The target is a twin-arginine translocation signal domain-containing protein from Mycobacteriales.

Target sequence: MSARTRQHVLRTLAVAVAAATATVLSPTGEAAAAVRPGLYTSTTWSSGIILLQREGRVQNGELVLIGRYRIHPTRNGGYVDFFPSHRVIMNSDGRGGYEGPAFLGGLEVGRFTLTPR

Starting nanobody binder, numbered sequentially along the chain: EVQLVESGGGLVQPGGSLRLSCAASGFTISNYLMSWVRQAPGKGLEWIGVILLNGTVKYNPSLKSLVTISRDNSKNTLYLQMNSLRAEDTATYYCARIDFPPISSNYNGKGIWGQGTTVTVSS

Predicted starting complex, target first:
């Protein structure tokens, strides 16, 4: 098979894959944020004590609380840095929310959750 | 006004010990996560540890055998005890109040820091 024929077949397969994707009705969430956009109740707690609850919003790849914090996507959700060395992990909880550890300088100091509203 | 003022720094010989103090005003330290951080000349920040609201302390693993963080709520004061000091422990030491999530629109996760106190470990 010539190189042209292989390239032509590959382009045809790419189109078919795209059509099959559309046929599977990929609810084109392939760009779905690792943290789903929407309204949440955010909760921060440490040592089993709730420190603060407030309304949060995920939009445009950002976590919006009082400030705006870029969400860095991960395989199971995302993380934000409130401050360099102050990272908060948000892993999917399987119920439309997110949960994970909050770190300060690499030390786990608390937990953070997003609960869908 | 919220303030943190570190004190107790100075010159100490290798192998020596030093206790740093952080006097807080304008807030009650037992209601917040409180931390010690240091910065050696020409180096980045190094977190020493954090005391949680319930009094539990989380330490940087590389430093935990050399330092003890405590607080005296009646004096609204945070302490850092350092032992077996070495030349590489020469730094400016800061205490910090950590707020998360933020409570103001301009908060960037940094919190409130003091001006620092300098420790020099030298023969």
């Amino acid at each position: 098979m010539s190189a042209r024929t292989r390239q032509h077949v590959l382009r045809t397969l790419a189109v078919a894959v795209a059509a099959a994707t559309a046929t599977v009705l990929s609810p084109t969430g392939e760009a779905a944020a690792a943290v789903r956009p929407g309204l949440y109740t955010s909760t921060t707690w440490s040592s089993g004590i709730i420190l603060l609850q407030r309304e949060g919003r995920v939009q445009n790849g950002e976590l919006v609380l009082i400030g705006r914090y870029r969400i860095h996507p991960t395989r199971n959700g995302g993380y934000v840095d409130f401050f360099p060395s102050h990272r908060v992990i948000m892993n999917s909880d399987g119920r439309g929310g997110y949960e994970g550890p909050a770190f300060l300088g690499g030390l786990e100091v608390g937990r953070f959750t997003l609960t869908p509203r | 006004e919220v303030q943190l003022v570190e004190s107790g720094g100075g010159l100490v010989q290798p192998g020596g010990s030093l206790r740093l103090s952080c006097a807080a005003s304008g807030f009650t330290i037992s209601n917040y996560l409180m931390s010690w951080v240091r910065q050696a000349p020409g180096k980045g920040l190094e977190w020493i540890g954090v005391i949680l609201l319930n009094g539990t302390v989380k330490y940087n693993p590389s430093l935990k055998s050399l330092v003890t963080i405590s607080r005296d709520n009646s004096k609204n004061t945070l302490y850092l005890q350092m032992n077996s000091l070495r030349a590489e422990d020469t730094a400016t030491y800061y205490c910090a109040r950590i707020d998360f999530p933020p409570i103001s629109s301009n908060y960037n996760g940094k919190g409130i820091w003091g001006q620092g106190t300098t420790v020099t470990v030298s023969s």

All structures and outcomes here are computed predictions, and none has been confirmed by experiment.

What happens when the binder's N31, a CDR1 residue with no steady target contact, undergoes the change N31F? Predicted affinity rises, and the change is kept. F31 makes no steady contact either, but the binder's N54 gains a hydrogen bond to target S47, so the benefit may be indirect.

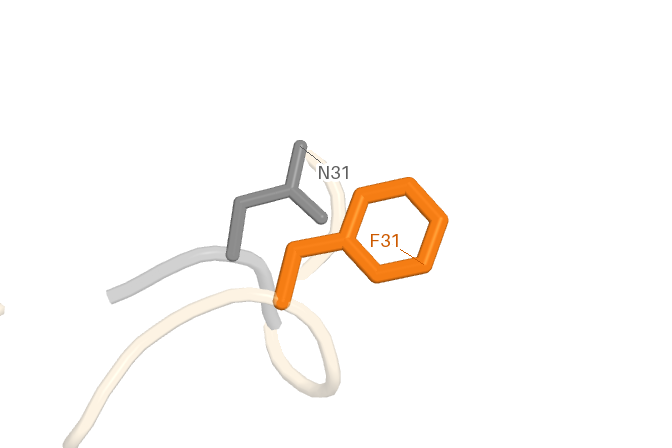
N31F, with the old side chain gray and the new one orange; target residues, blue in close-ups, are too distant to appear. The close-ups each come from a single predicted structure, whose polar contacts are dashed; the text counts only contacts that most of the models share.

In CDR2, L53 rests on target L51, while P102 in CDR3 packs against target F82 and H86 and forms a backbone hydrogen bond to target R54. How do L53W and P102V fare together? Computed binding goes down sharply, and both are dropped. The variant cannot be placed reliably on the target, and either change could be responsible.

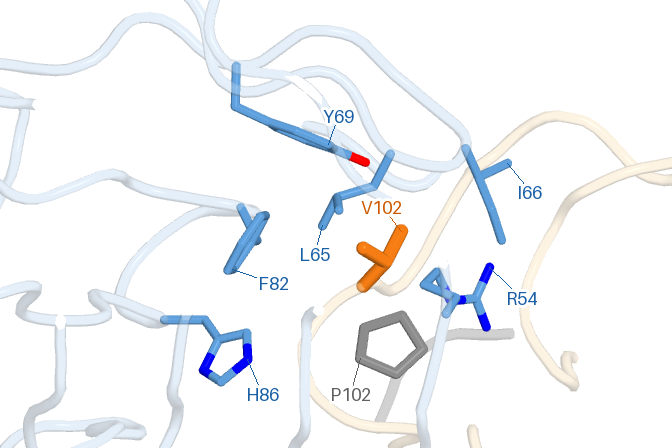
P102V beside target R54, F82 and H86.

What if P102V is paired instead with P101R, replacing the CDR3 proline that lies against target T44, L51 and L52? Predicted affinity falls steeply, with no dependable binding position. The two rigid prolines may hold the loop in a shape that fits the target, and both stay.

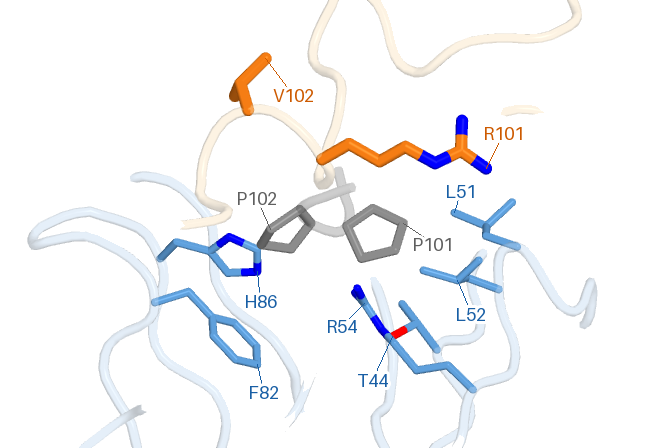
P101R and P102V overlaid on the earlier pose, near target T44, L51, L52 and F82.

The binder's F100, in CDR3, sits among target T44, L51, H86, A102, L104 and V109, whereas N108 in the same loop only grazes target F83. What comes of F100H with N108M? The variant is a much poorer predicted binder, and its placement is uncertain. A polar histidine may suit this largely hydrophobic patch badly, though the step does not separate the changes.

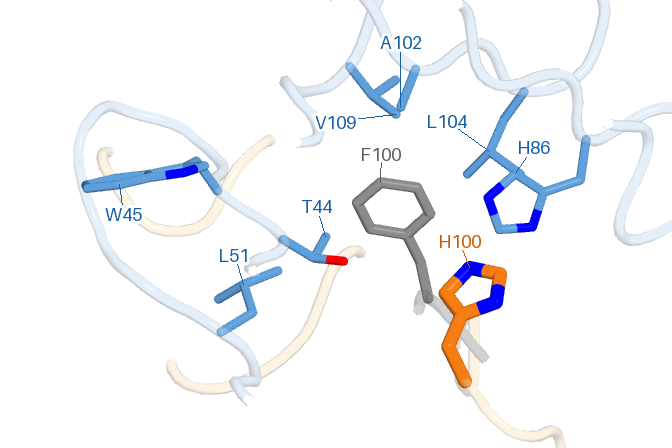
F100H overlaid on the earlier pose, among target T44, L51, H86, L104 and V109.

Does N108K alone matter, given that asparagine's light contact with target F83? Predicted affinity decreases, so N108 stays. The lysine finds no steady partner, and the binder's F100 loses its packing against target L104. A longer, charged side chain here may disturb how CDR3 sits.

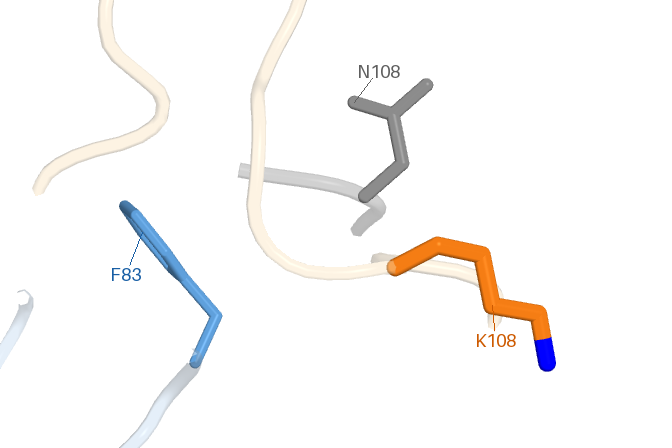
N108K next to target F83.

N54 in CDR2 touches and hydrogen-bonds to target S47, and I98 in CDR3 leans on target L104. What is the effect of N54D with I98M? Computed binding goes up, and both join N31F in the best design so far. The new residues keep the same contacts, while the binder's framework W47 loses one with target L104. Aspartate may accept the hydrogen bond better, or flexible methionine may fit more easily, but the contacts do not explain the gain.

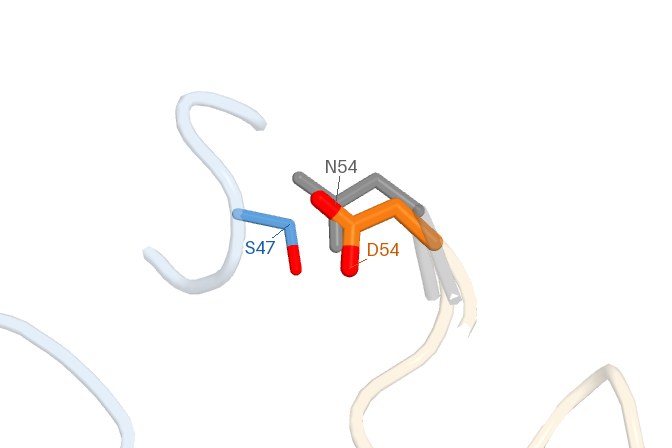
N54D beside target S47.

The binder's K58, in CDR2, brushes target L107 and E108, and its K110, in CDR3, brushes target F83. How does it respond to K58Y and K110I? Predicted affinity falls a long way, and neither is adopted. No credible complex emerges, and such faint original contacts offer little explanation.

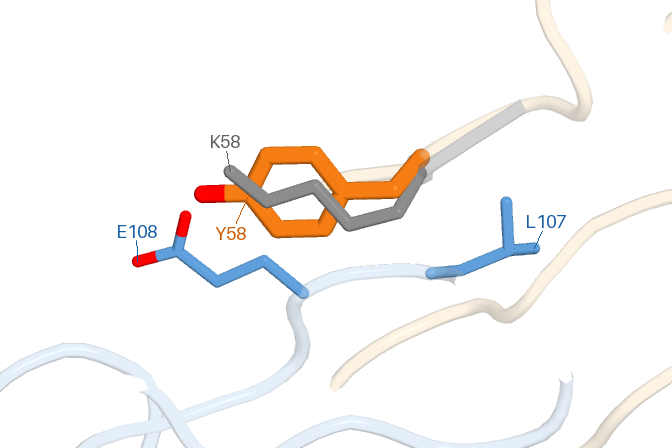
K58Y overlaid on the earlier pose, near target L107 and E108.

Suppose that same CDR3 lysine takes the change K110M, together with S105P at a CDR3 serine lying against target I66: what follows? This is a better predicted binder, and both changes carry forward. P105 still meets target I66, while M110 has no steady contact in this model. The binder's W47 regains target L104, and its Y107 loses a hydrogen bond to target H86. Proline may stiffen the loop usefully, but neither change is tested alone.

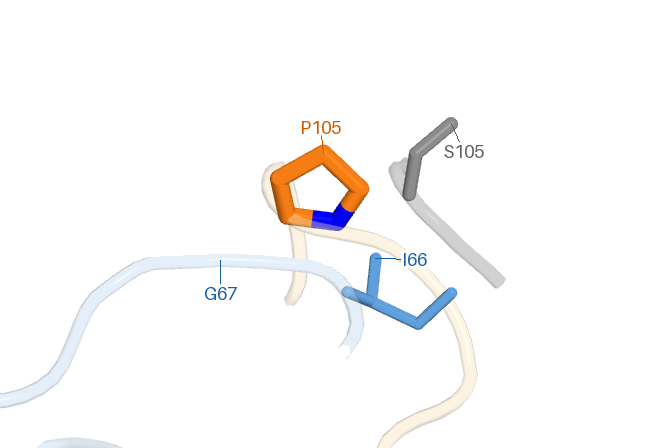
S105P near target I66 and G67, with the old binder overlaid on the new pose.

The binder's Y107, in CDR3, packs against target F83. What does Y107L do? Predicted affinity increases, making this the best design so far. The leucine only skims target F82, F83 and P84, and the binder's W47 again loses target L104. A smaller side chain may let the loop settle more comfortably, although the contacts give no clear reason.

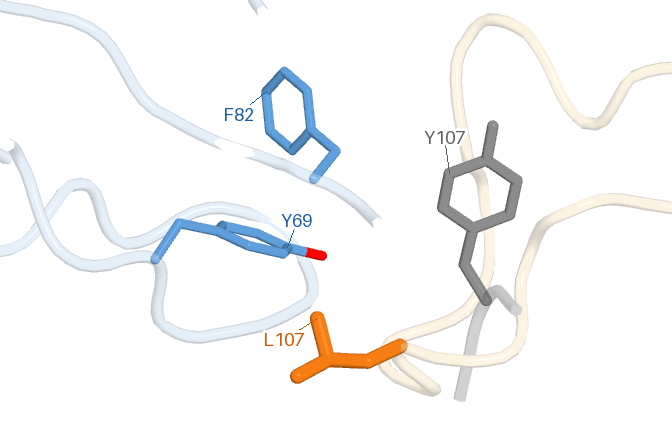
Y107L near target Y69 and F82, with the old binder overlaid on the new pose.

In that design, the binder's P105 rests on target I66 and its M110 now reaches target F83. Where do P105M and M110F lead? Computed binding goes down heavily, and the pair is discarded. M105 lies against target G67 instead, and F110 hardly meets target F83. Although the binder's W47 and K58 pick up target L104 and L107 respectively, lost loop rigidity or an ill-fitting ring may cost more.

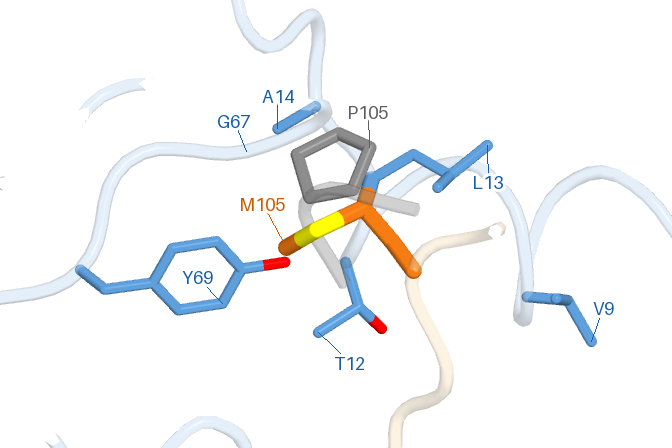
P105M near target G67 and Y69, with the old binder overlaid on the new pose.

The binder's L52, in CDR2, presses on target V109, and its D99, in CDR3, lightly touches target F83 and H86. What about L52Y with D99R? The result is a far poorer predicted binder with no trustworthy placement. Crowding by the tyrosine and the charge reversal in CDR3 are both plausible causes.

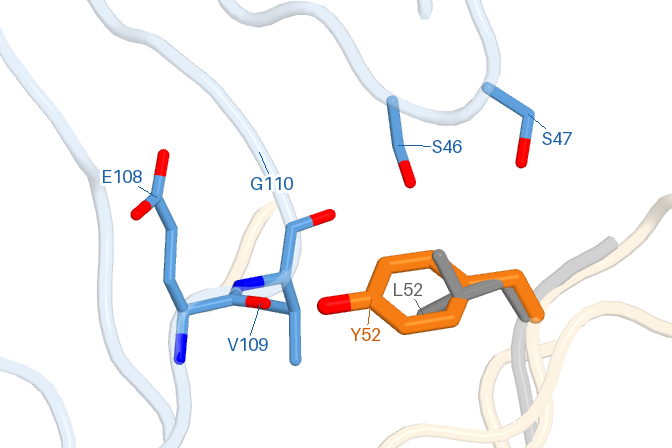
L52Y overlaid on the earlier pose, near target S46, S47 and V109.

L33 in CDR1 also sits against target V109. How does L33F fare alongside L107Y, which restores tyrosine where the binder's leucine skims target F82, F83 and P84? Predicted affinity decreases greatly, so both leucines stay. F33 reaches target S46, L51 and V109, and Y107 packs against target F83, but the binder's D54 no longer packs against target S47. The step undoes an earlier gain, and the larger residue at 33 may also displace CDR2.

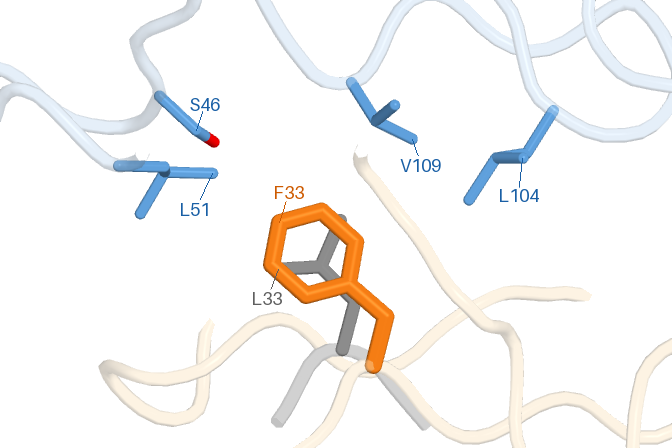
L33F among target S46, L51, L104 and V109.

Within CDR3, P101 contacts target T44, L51 and L52, while I103 grazes target L52, R54 and I66. What results from P101Y and I103P? Computed binding goes far down, leaving the complex unresolved. Removing one proline and adding another could reshape the loop, though their separate effects are unknown.

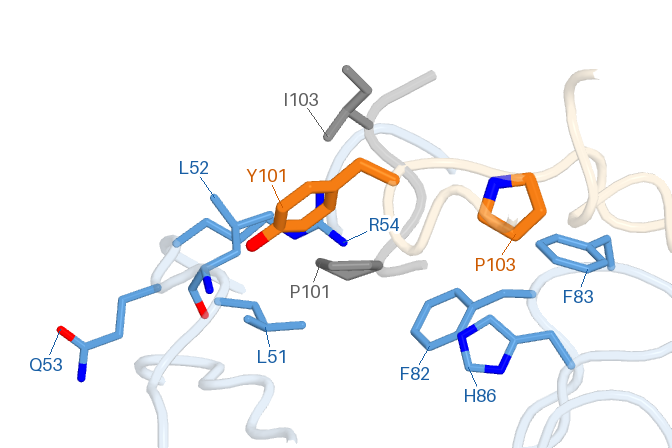
P101Y and I103P overlaid on the earlier pose, near target L51, L52, R54 and F82.

With the binder's D99 making only glancing contact with target F83 and H86, what does D99Y do alone? Predicted affinity falls sharply. The tyrosine just reaches target L104, the binder's W47 loses target S85, and its P102 loses the backbone hydrogen bond to target R54. Aspartate may therefore support the loop's shape while touching little itself.

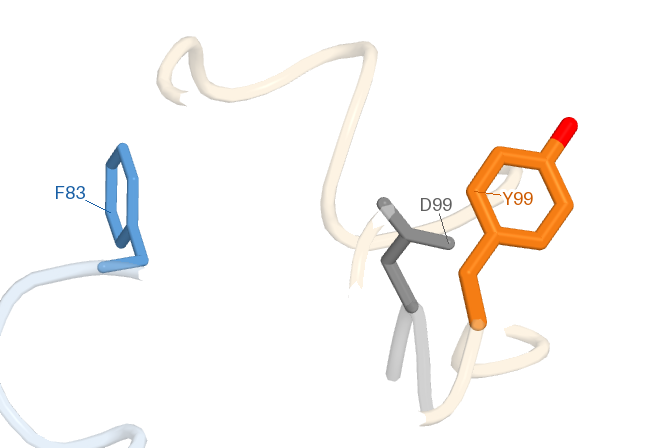
D99Y beside target F83.

How does F100L play out, at the binder ring that spans target T44, L51, H86, A102, L104 and V109? It gives a poorer predicted binder, and F100 is retained. Leucine keeps target H86 and L104 and adds F83, but gives up the rest. The binder's P101 also loses target L51, and its P102 stops packing against target H86. Hydrophobicity alone seems insufficient without the ring's breadth.

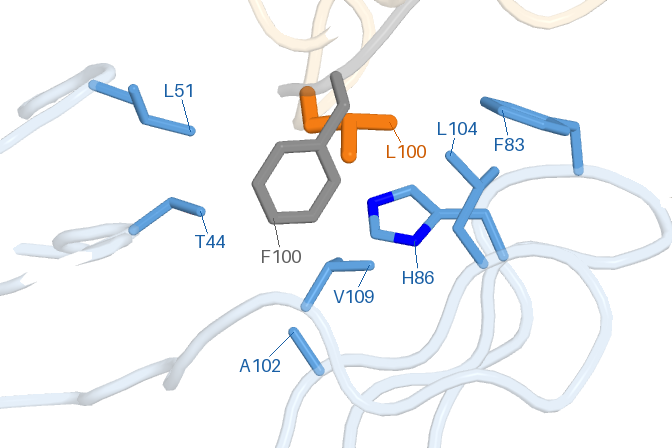
F100L among target T44, L51, F83, H86, L104 and V109.

What is the effect of P102A alone, where the binder's proline meets target F82 and H86 and its backbone bonds to target R54? Predicted affinity decreases steeply, and no reliable arrangement is found. Together with the steps containing P102V, this suggests that the proline ring matters, for packing, backbone shape or both.

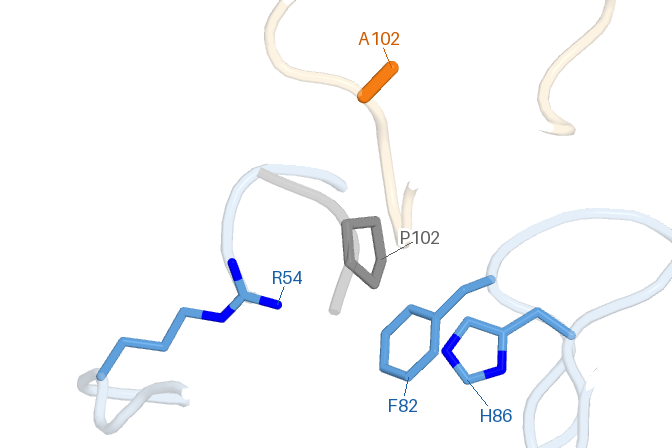
P102A overlaid on the earlier pose, near target R54, F82 and H86.

And if L33F is made by itself, at the binder leucine touching target V109? Computed binding goes down by a wide margin. F33 keeps target V109 and adds L51, but the binder shifts, losing D54's packing against target S47 and P102's hydrogen bond to target R54. The extra bulk appears to push other contacts out of alignment.

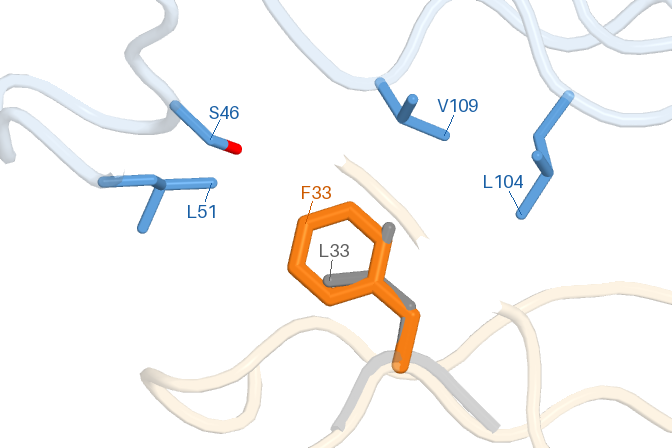
L33F near target S46, L51, L104 and V109, with the old binder overlaid on the new pose.

Y59 in CDR2 makes marginal contact with target L107. What does Y59D bring? Predicted affinity is essentially unchanged, and the best design so far keeps its tyrosine. Aspartate makes the same faint contact, suggesting that this side chain contributes little to the interface.

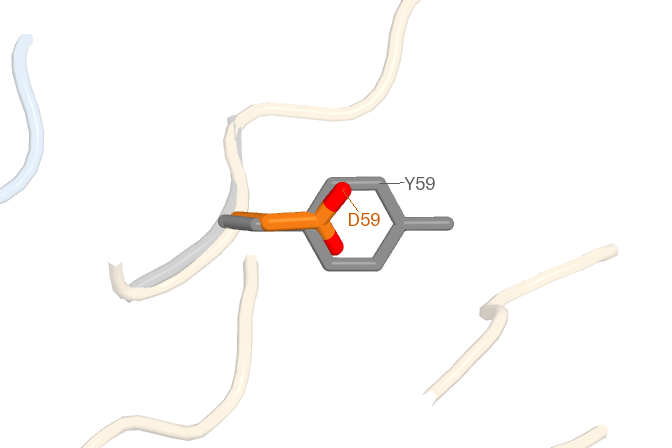
Y59D, with the old binder overlaid on the new pose and no target residue near enough to draw.

The binder's L52 rests on target V109 and its M110 on target F83. How do L52D and M110V turn out? The variant is a much poorer predicted binder, without a convincing position on the target. A charge against valine is probably costly, and the shorter residue at 110 may lose its reach, but the step cannot apportion the loss.

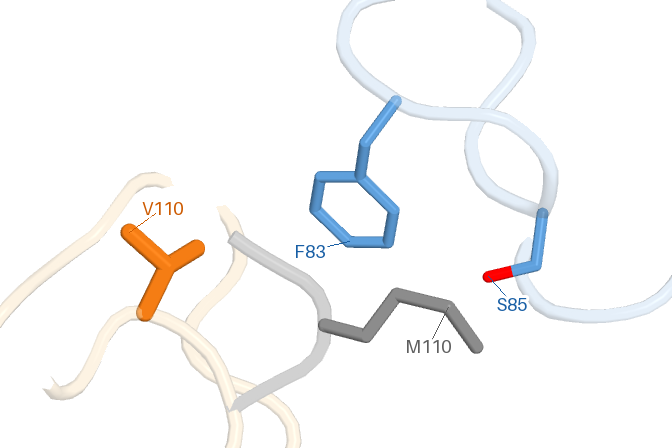
M110V overlaid on the earlier pose, near target F83 and S85.

The best design overall carries N31F, N54D, I98M, S105P, Y107L and K110M. It is a far better predicted binder than the start, with a confidently modelled interface.

Final sequence: EVQLVESGGGLVQPGGSLRLSCAASGFTISFYLMSWVRQAPGKGLEWIGVILLDGTVKYNPSLKSLVTISRDNSKNTLYLQMNSLRAEDTATYYCARMDFPPISPNLNGMGIWGQGTTVTVSS

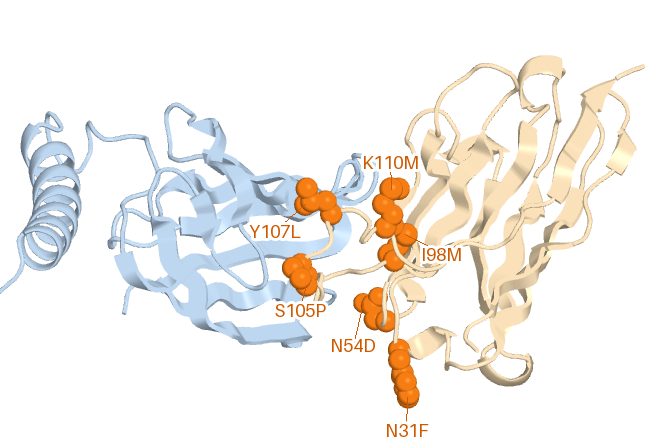
The whole final complex, with the target pale blue, the binder pale orange and side chains that differ from the start as orange spheres.

The predictions favor a mostly hydrophobic interface centred on the binder's CDR3. Phenylalanine at 100 covers the target's strand residues T44, L51, H86, A102, L104 and V109. Proline at 102 meets target F82 and H86 and hydrogen-bonds to target R54 through its backbone. Around them, the binder's P101 lies on target T44, L51 and L52, its P105 on target I66, and its M98 and M110 on target L104 and F83 respectively, although these preferences rest on paired changes.

Outside CDR3, the favored binder sets aliphatic L33, V50 and L52 against target V109, framework W47 against target S85 and G105, and a hydrogen-bond partner at 54 beside target S47. Despite little direct contact, the predictions also prefer F31, D99, L107 and N108 in the binder. They argue against a bulky ring at binder position 33 or 99, a smaller side chain at 100, lysine at 108 and replacement of the proline at 102.